# Substitutions in an antibody Fv against Blastocystis dynein light chain

The target was dynein light chain from Blastocystis.

Target sequence: MTETLQNEVLELAKTAMSLYSVEKDIAKHIKCQLDSLKGGVWHVVVGKEFGSYITHDRNCFIHFSIGDYSFLVFRIG

Starting Fv, numbered sequentially along each chain: VH: QVKLQQSGAEFVKAGASVKLSCKTSGYNINSEFIHWVKQSPGQGLEWIGEIFPGLGFTNYNQKFKGKATLTVDKSSSTAYMHLNSLTSEDSAVYYCTSEGGFVFSWGQGTTVTVSS VL: DIELTQSPLSLPVSLGDQASISCTSSQSLLSLSGINLLHWYLQKPGQSPKLLIYTASKRASGVPDRFSGSGSGTDFTLKISRVEAADLGIYFCSQSVNFTTTFGGGTKLEIK

Predicted structure:
């Protein structure tokens, strides 16, 4: 993931956390913004601890935690 | 609760270097942004930079590139700032802060006094 | 480079007065999602700064509701409805757009 895209994803994650408390709503906000701003089909998982096994577009995947939440953000298409 | 304990006051000669520490507790350091802020006597606050250990990310204020280096020791949950080539302009109180979203915790500050 | 200008630099008040502090940005502080990335801090003498307001209008935990923030884009205001002795000190605005933080020059709230 490019530095610019990474920073945009991190900003969206922080702002979604400021708007919503439910993980699904946090994830929906990030996904909808990325679909609109960056194109493609984005997928977002927000939770505490989880495993994942996924396929994604090259340089369109990031996994990180902020505060109490973990985020999985990736694009396919 | 996030707590930040900063190292004690530093009295150093111009031209020397100093390494300030900021020990964190009450959270996973990989999920927090650690910021460093300079406050000179009678002046406002200047952001020096940030480190996000969870992604190996650092970001510096242009004015402090080459002056400050931010690192983290994850095993001790301690953030560090190294300041090189000190001058009287570097005499200030230096704060570390921890951010998990828009929630900020601040350390108590470390006073650095640079003598000629 | 986003510059923040605070007004006034010094604000003398009597206890019980309303106080109003302005912060003006050289650029819009709207994030990608339309949230204003403008924050307010209070620094009391001998203490580290403490967060009062984040994202223009949200109070940090434990902050009394006599503190309120407003504004959007480039013009922001912090209001204190009834000043108490504990509110005296230096107020800073800050912005966090694009992972670059800057601070305003500060406003000293002090007794007349």
């Amino acid at each position: 993931m490019t530095e610019t895209l990474q920073n945009e994803v991190l900003e969206l994650a922080k702002t979604a956390m400021s708007l919503y408390s439910v993980e699904k709503d946090i994830a929906k906000h990030i996904k909808c913004q990325l679909d609109s701003l960056k194109g493609g089909v984005w997928h977002v998982v927000v939770g505490k601890e989880f495993g994942s096994y996924i396929t994604h577009d090259r340089n369109c995947f990031i996994h990180f935690s902020i505060g109490d939440y973990s985020f999985l953000v990736f694009r396919i298409g | 609760q996030v707590k930040l304990q900063q190292s004690g006051a530093e009295f150093v000669k111009a031209g020397a270097s100093v390494k300030l520490s900021c020990k964190t507790s009450g959270y996973n350091i990989n999920s927090e942004f650690i910021h460093w802020v300079k406050q000179s006597p009678g002046q406002g606050l200047e952001w020096i930079g940030e480190i996000f250990p969870g992604l190996g990310f650092t970001n510096y204020n242009q004015k402090f590139k080459g002056k400050a280096t931010l690192t983290v020791d994850k095993s001790s949950s301690t953030a560090y700032m190294h300041l090189n080539s000190l001058t009287s302009e570097d005499s200030a109180v230096y704060y570390c802060t921890s951010e998990g979203g828009f929630v900020f915790s601040w350390g108590q500050g470390t006073t650095v006094t640079v003598s000629s | 480079d986003i510059e923040l200008t605070q007004s006034p630099l010094s604000l003398p008040v009597s206890l019980g007065d309303q106080a109003s502090i302005s912060c003006t940005s050289s650029q819009s502080l709207l994030s990608l999602s339309g949230i204003n990335l403008l924050h307010w801090y209070l620094q009391k003498p001998g203490q580290s700064p403490k967060l009062l307001i984040y994202t223009a209008s949200k109070r940090a935990s434990g902050v009394p509701d006599r503190f309120s923030g407003s504004g959007s884009g480039t013009d922001f205001t912090l209001k204190i409805s009834r000043v108490e002795a504990a509110d005296l000190g230096i107020y800073f605005c800050s912005q966090s757009v694009n992972f670059t933080t800057t601070f305003g020059g500060g406003t000293k709230l002090e007794i007349k």

All structures, and all reported gains, losses and neutral effects, are computational estimates rather than measurements.

## 1. VL I35L

In the starting design, the initial reference, VL I35 in CDR-L1 packed against target T15 and L19. Its substitution by leucine was predicted to preserve binding, and the reference was kept. Leucine reached the same two residues, suggesting that this helical surface accepted either branching pattern.

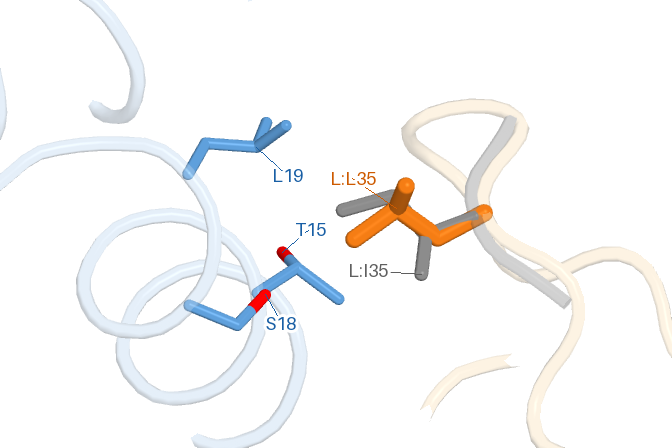
VL I35L near target T15, S18 and L19, with the old side chain gray, the new one orange and target residues blue. In every panel, a dashed line is a polar contact in that particular model; only those that persist from model to model count as bonds in the text.

## 2. VH F33P + VL L32I

VH F33 in CDR-H1 contacted target L10, K14 and I66. VL L32 in CDR-L1 touched target E8, E11, L12 and L37, and its backbone hydrogen-bonded to E11. The predicted outcome was a steep decline in binding, and the pair was discarded. No reliable binding mode emerged. Proline removes an aromatic ring and constrains the backbone, while isoleucine branches closer to the backbone than leucine; either could have disrupted the fit.

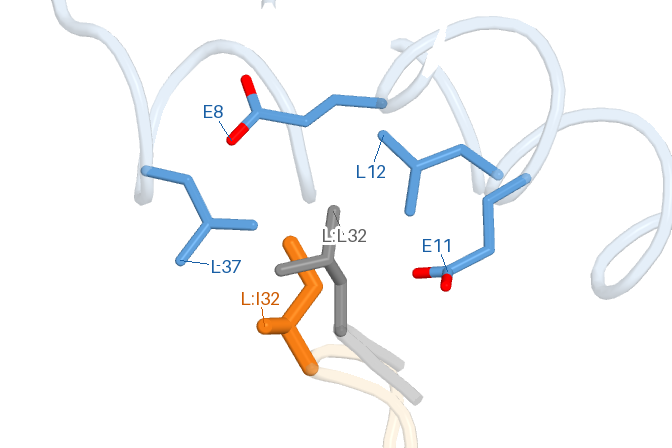
VL L32I laid onto the reference pose, with target E8, E11, L12 and L37.

## 3. VH L55T

VH L55 in CDR-H2 lay against target Q6, L10, I62 and F64. The threonine variant was likely a much poorer binder than the reference and was not retained. It could not be placed on the target with confidence. Shorter and more polar, threonine probably failed to fill this largely hydrophobic site between helix and strand.

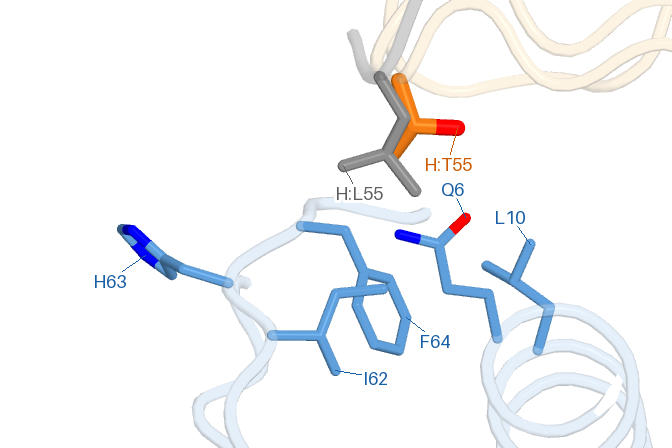
VH L55T with target Q6, L10, I62, H63 and F64.

## 4. VL K58N

VL K58 in CDR-L2 hydrogen-bonded to the backbone of target S18. With asparagine there, the design was expected to match the reference, which remained in place. The shorter side chain made no persistent target contact, so the lysine's bond apparently contributed little.

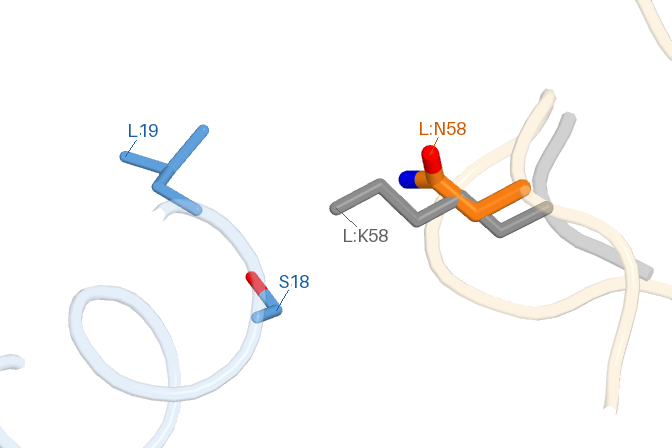
VL K58N with target S18 and L19.

## 5. VH G100L + VL T55S

VH G100 in CDR-H3 only grazed target M17, I66 and G67, as VL T55 in CDR-L2 did target S18. Together, the substitutions left predicted binding about the same, and neither was kept. VH L100 packed against target I66, while VL S55 remained marginal. VH Y27 and E99 gained packing, but VH F102 lost target S18 and VL S33 lost its hydrogen bond to target T15. These changes may have offset one another.

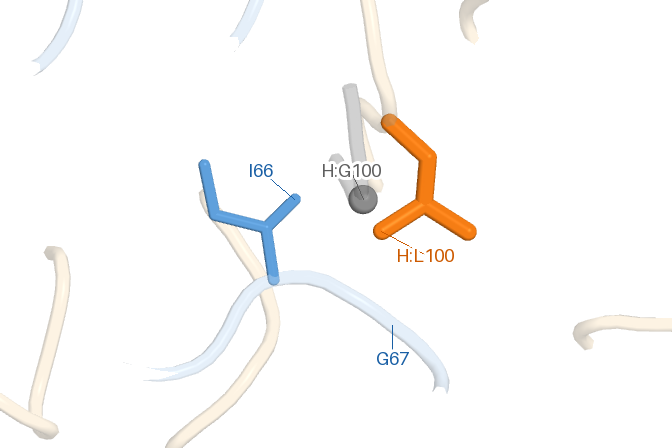
VH G100L with target I66 and G67.

## 6. VH F102N + VL S33I

VH F102 in CDR-H3 covered target K14, T15 and S18, and VL S33 in CDR-L1 hydrogen-bonded to target T15. The computed outcome was a large decline, and the reference stood. The complex had no dependable arrangement. Loss of the aromatic surface, the hydroxyl or both may have loosened the hold around target T15.

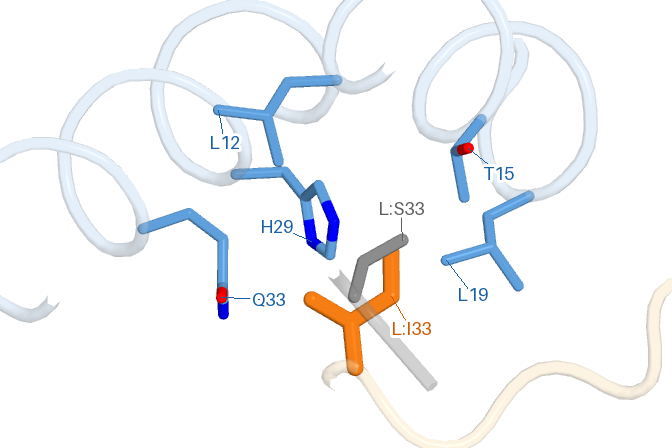
VL S33I with target L12, T15, L19, H29 and Q33.

## 7. VL S31Y + VL F99D

VL S31 in CDR-L1 touched target E11, and VL F99 in CDR-L3 packed against target N7, L10 and E11. This design was likely a far poorer binder and was dropped. The Fv shifted, with VL Y31 against target T15 and L19. VH E50 gained a salt bridge to target K14, but both it and VL D99 lay near the like-charged target E11, and VH F102 lost target K14 and T15. Charge repulsion, the missing phenyl ring and the bulkier tyrosine were all plausible causes.

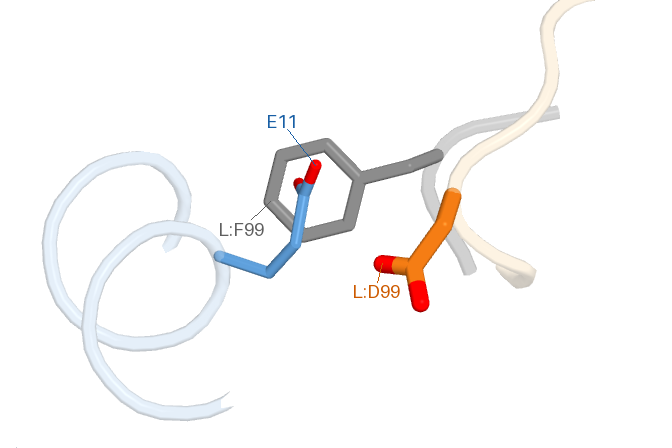
VL F99D near target E11, with the old binder laid onto the new pose.

## 8. VH F104Y + VL I35V

VH F104 in CDR-H3 had no persistent target contact, whereas VL I35 touched target T15 and L19. The variant was predicted to outperform the reference and replaced it, carrying both substitutions forward. VH Y104 stayed off the target, and valine kept both isoleucine contacts. VH F102 lost target S18, and VL L32 lost target L12. The contacts did not explain the gain, and neither substitution could be credited alone.

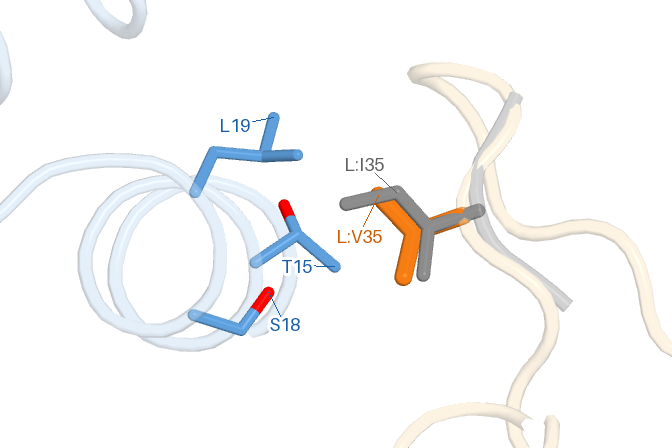
VL I35V with target T15, S18 and L19.

## 9. VH L55I + VL V35N

VH L55 occupied the site formed by target Q6, L10, I62 and F64, and VL V35 contacted target T15 and L19. The pair sharply weakened predicted binding and was discarded. No credible pose was obtained. Isoleucine, like threonine in design 3, is β-branched and may have fitted the VH site poorly, although the polar asparagine beside target L19 could also have been responsible.

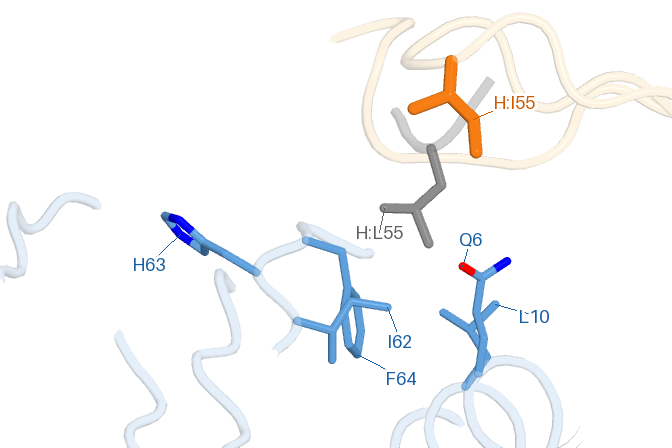
VH L55I laid onto the reference pose, with target Q6, L10, I62, H63 and F64.

## 10. VH T58I

VH T58 in CDR-H2 made no lasting contact with the target. Isoleucine produced essentially no change in modelled binding and was not adopted. It also stayed clear of the target, which probably accounted for the neutral result, although neighbouring VH F57 lost contact with target L10.

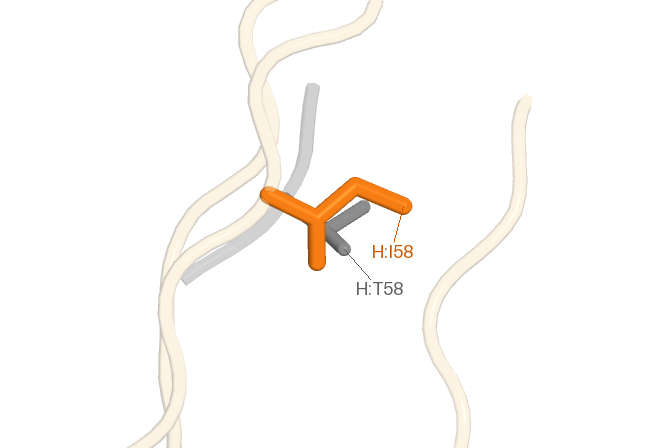
VH T58I, with no target residue close enough to be drawn.

## 11. VH F33P + VL F99Y

In the reference, VH F33 packed against target K14 and I66, and VL F99 against target N7, L10 and E11. The variant was likely a much poorer binder and was set aside. Its position on the target was unresolved. Both designs containing VH F33P had now behaved this way, casting suspicion on proline, but the added tyrosine hydroxyl could not be cleared.

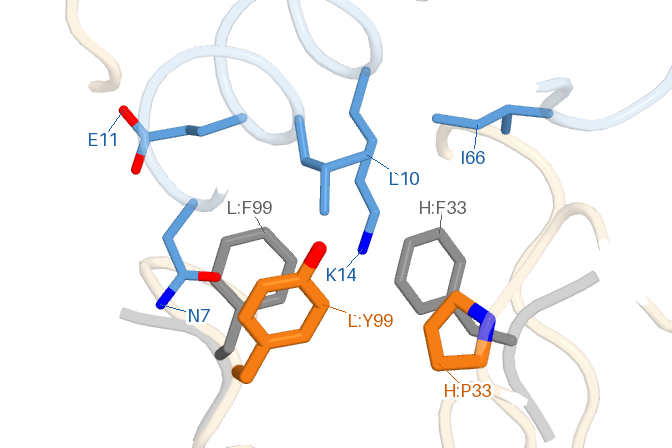
VL F99Y and VH F33P laid onto the reference pose, with target N7, L10, E11, K14 and I66.

## 12. VL S31L + VL L32Y

VL S31 touched target E11, while VL L32 contacted target E8 and E11 and formed a backbone hydrogen bond to the latter. The reference was predicted to remain the better binder and was kept. VL L31 still touched target E11, but VL Y32 contacted only target L37, and VL S33 lost target T15 and Q33. The larger side chains probably unsettled CDR-L1, despite a new backbone hydrogen bond between VL N98 and target E11.

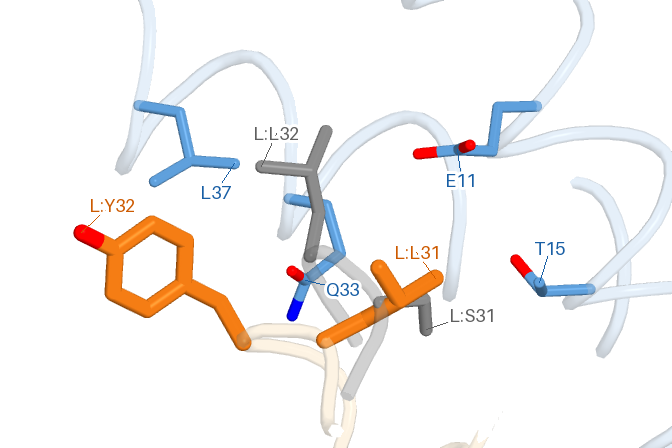
VL L32Y and VL S31L near target E11, T15, Q33 and L37, with the old binder laid onto the new pose.

## 13. VH E99D + VL V35I

VH E99 in CDR-H3 formed a salt bridge with target K14, and VL V35 lay against target T15 and L19. The substitutions weakened predicted binding and were not retained. Aspartate kept the bridge and isoleucine kept both contacts, while VL L32 exchanged packing on target E11 for L12. The shorter acid or the reversal of VL I35V may have mattered, but the contacts offered no clear explanation.

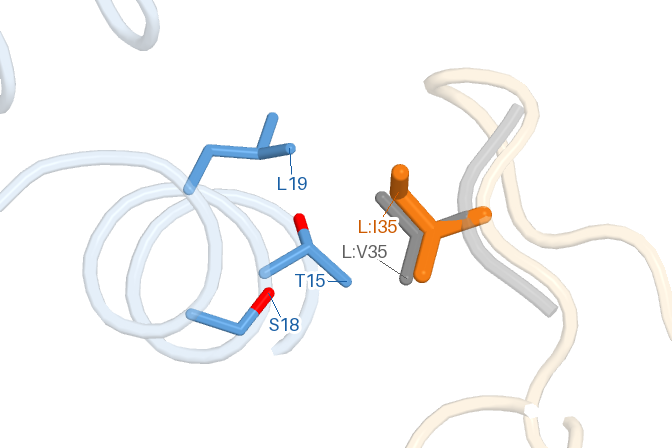
VL V35I with target T15, S18 and L19.

## 14. VH E32Q + VH G101R

VH E32 in CDR-H1 only brushed target G67, as VH G101 in CDR-H3 did target K14 and I66. Computed binding declined, leaving the reference unchanged. VH Q32 made no stable contact, while VH R101 packed against target M17 and hydrogen-bonded to its backbone. Other contacts also appeared, but VL S31 and L32 lost their hold on target E11. Accommodating arginine may have displaced the Fv, though its effect was not isolated.

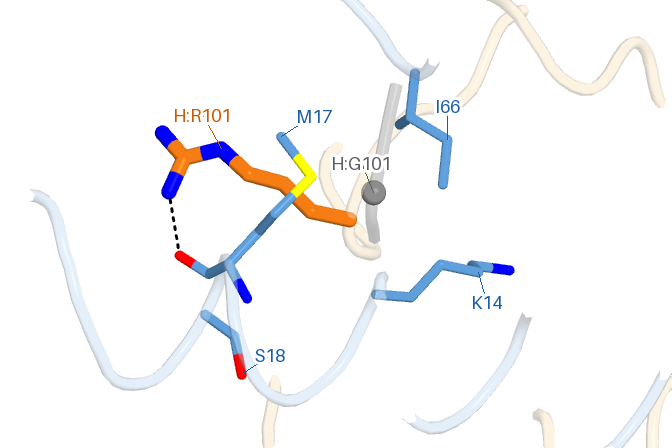
VH G101R with target K14, M17, S18 and I66.

## 15. VH G100I

VH G100 made only glancing contact with target M17, I66 and G67. The isoleucine variant was likely a better binder and became the reference. VH I100 packed against target I66 and G67. VH Y27, VH E99 and VL L32 gained packing on target D68, K14 and L37, respectively. Isoleucine probably filled space left by glycine. Leucine had also reached target I66 in design 5 without a net gain, but with a second substitution and a different reference, so a shape preference remained tentative.

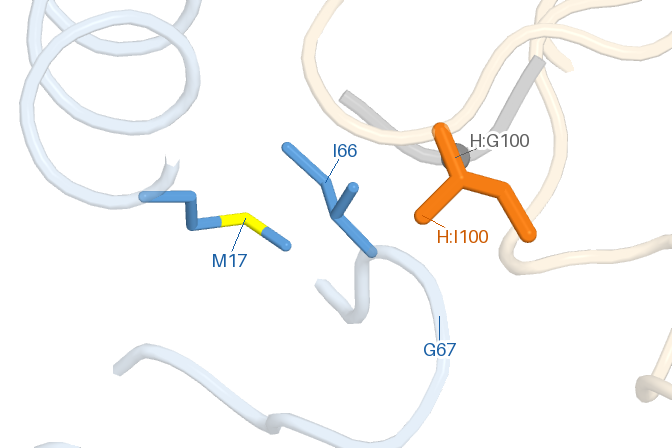
VH G100I with target M17, I66 and G67.

## Final design and target preferences

Design 15, carrying VH G100I + VH F104Y + VL I35V, was the best overall. It was predicted to bind far better than the starting Fv, with a confidently modelled interface.

Final sequence: VH: QVKLQQSGAEFVKAGASVKLSCKTSGYNINSEFIHWVKQSPGQGLEWIGEIFPGLGFTNYNQKFKGKATLTVDKSSSTAYMHLNSLTSEDSAVYYCTSEIGFVYSWGQGTTVTVSS VL: DIELTQSPLSLPVSLGDQASISCTSSQSLLSLSGVNLLHWYLQKPGQSPKLLIYTASKRASGVPDRFSGSGSGTDFTLKISRVEAADLGIYFCSQSVNFTTTFGGGTKLEIK

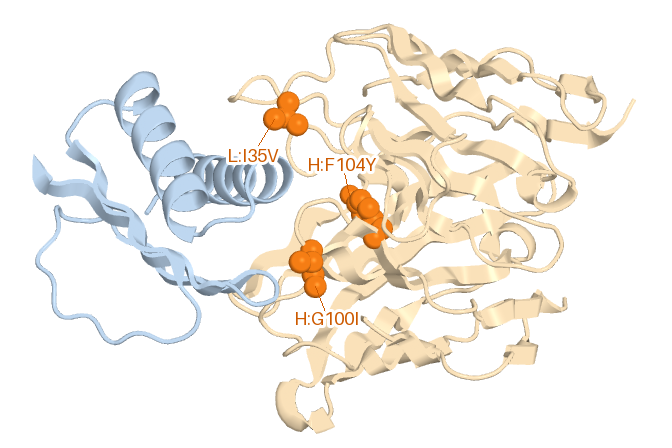
The final complex, with the target pale blue, the binder pale orange and side chains that differ from the start as orange spheres.

The predictions favored hydrophobic coverage of the target's helix and adjacent strands. The clearest single-substitution evidence supported leucine at VH 55, against target L10, I62 and F64, and isoleucine at VH 100, against target I66 and G67. Paired substitutions suggested keeping phenylalanine at VH 33, VH 102 and VL 99, along target L10 to T15, and leucine at VL 32, beside target E8 and E11. VL 35 accepted aliphatic side chains against target T15 and L19, with valine favored in combination with VH Y104.

The favored design also retained polar contacts from VH E99 to target K14, VL S33 to target T15, the VL L32 backbone to target E11, and VH S31 to the backbone of target G67. VL 58 and VH 58 each tolerated the substitution tried.

The predictions argued against threonine at VH 55. Less certainly, because they came in pairs, they disfavored proline at VH 33, added negative charge near target E11, larger side chains at VL 31 to 33, and arginine at VH 101.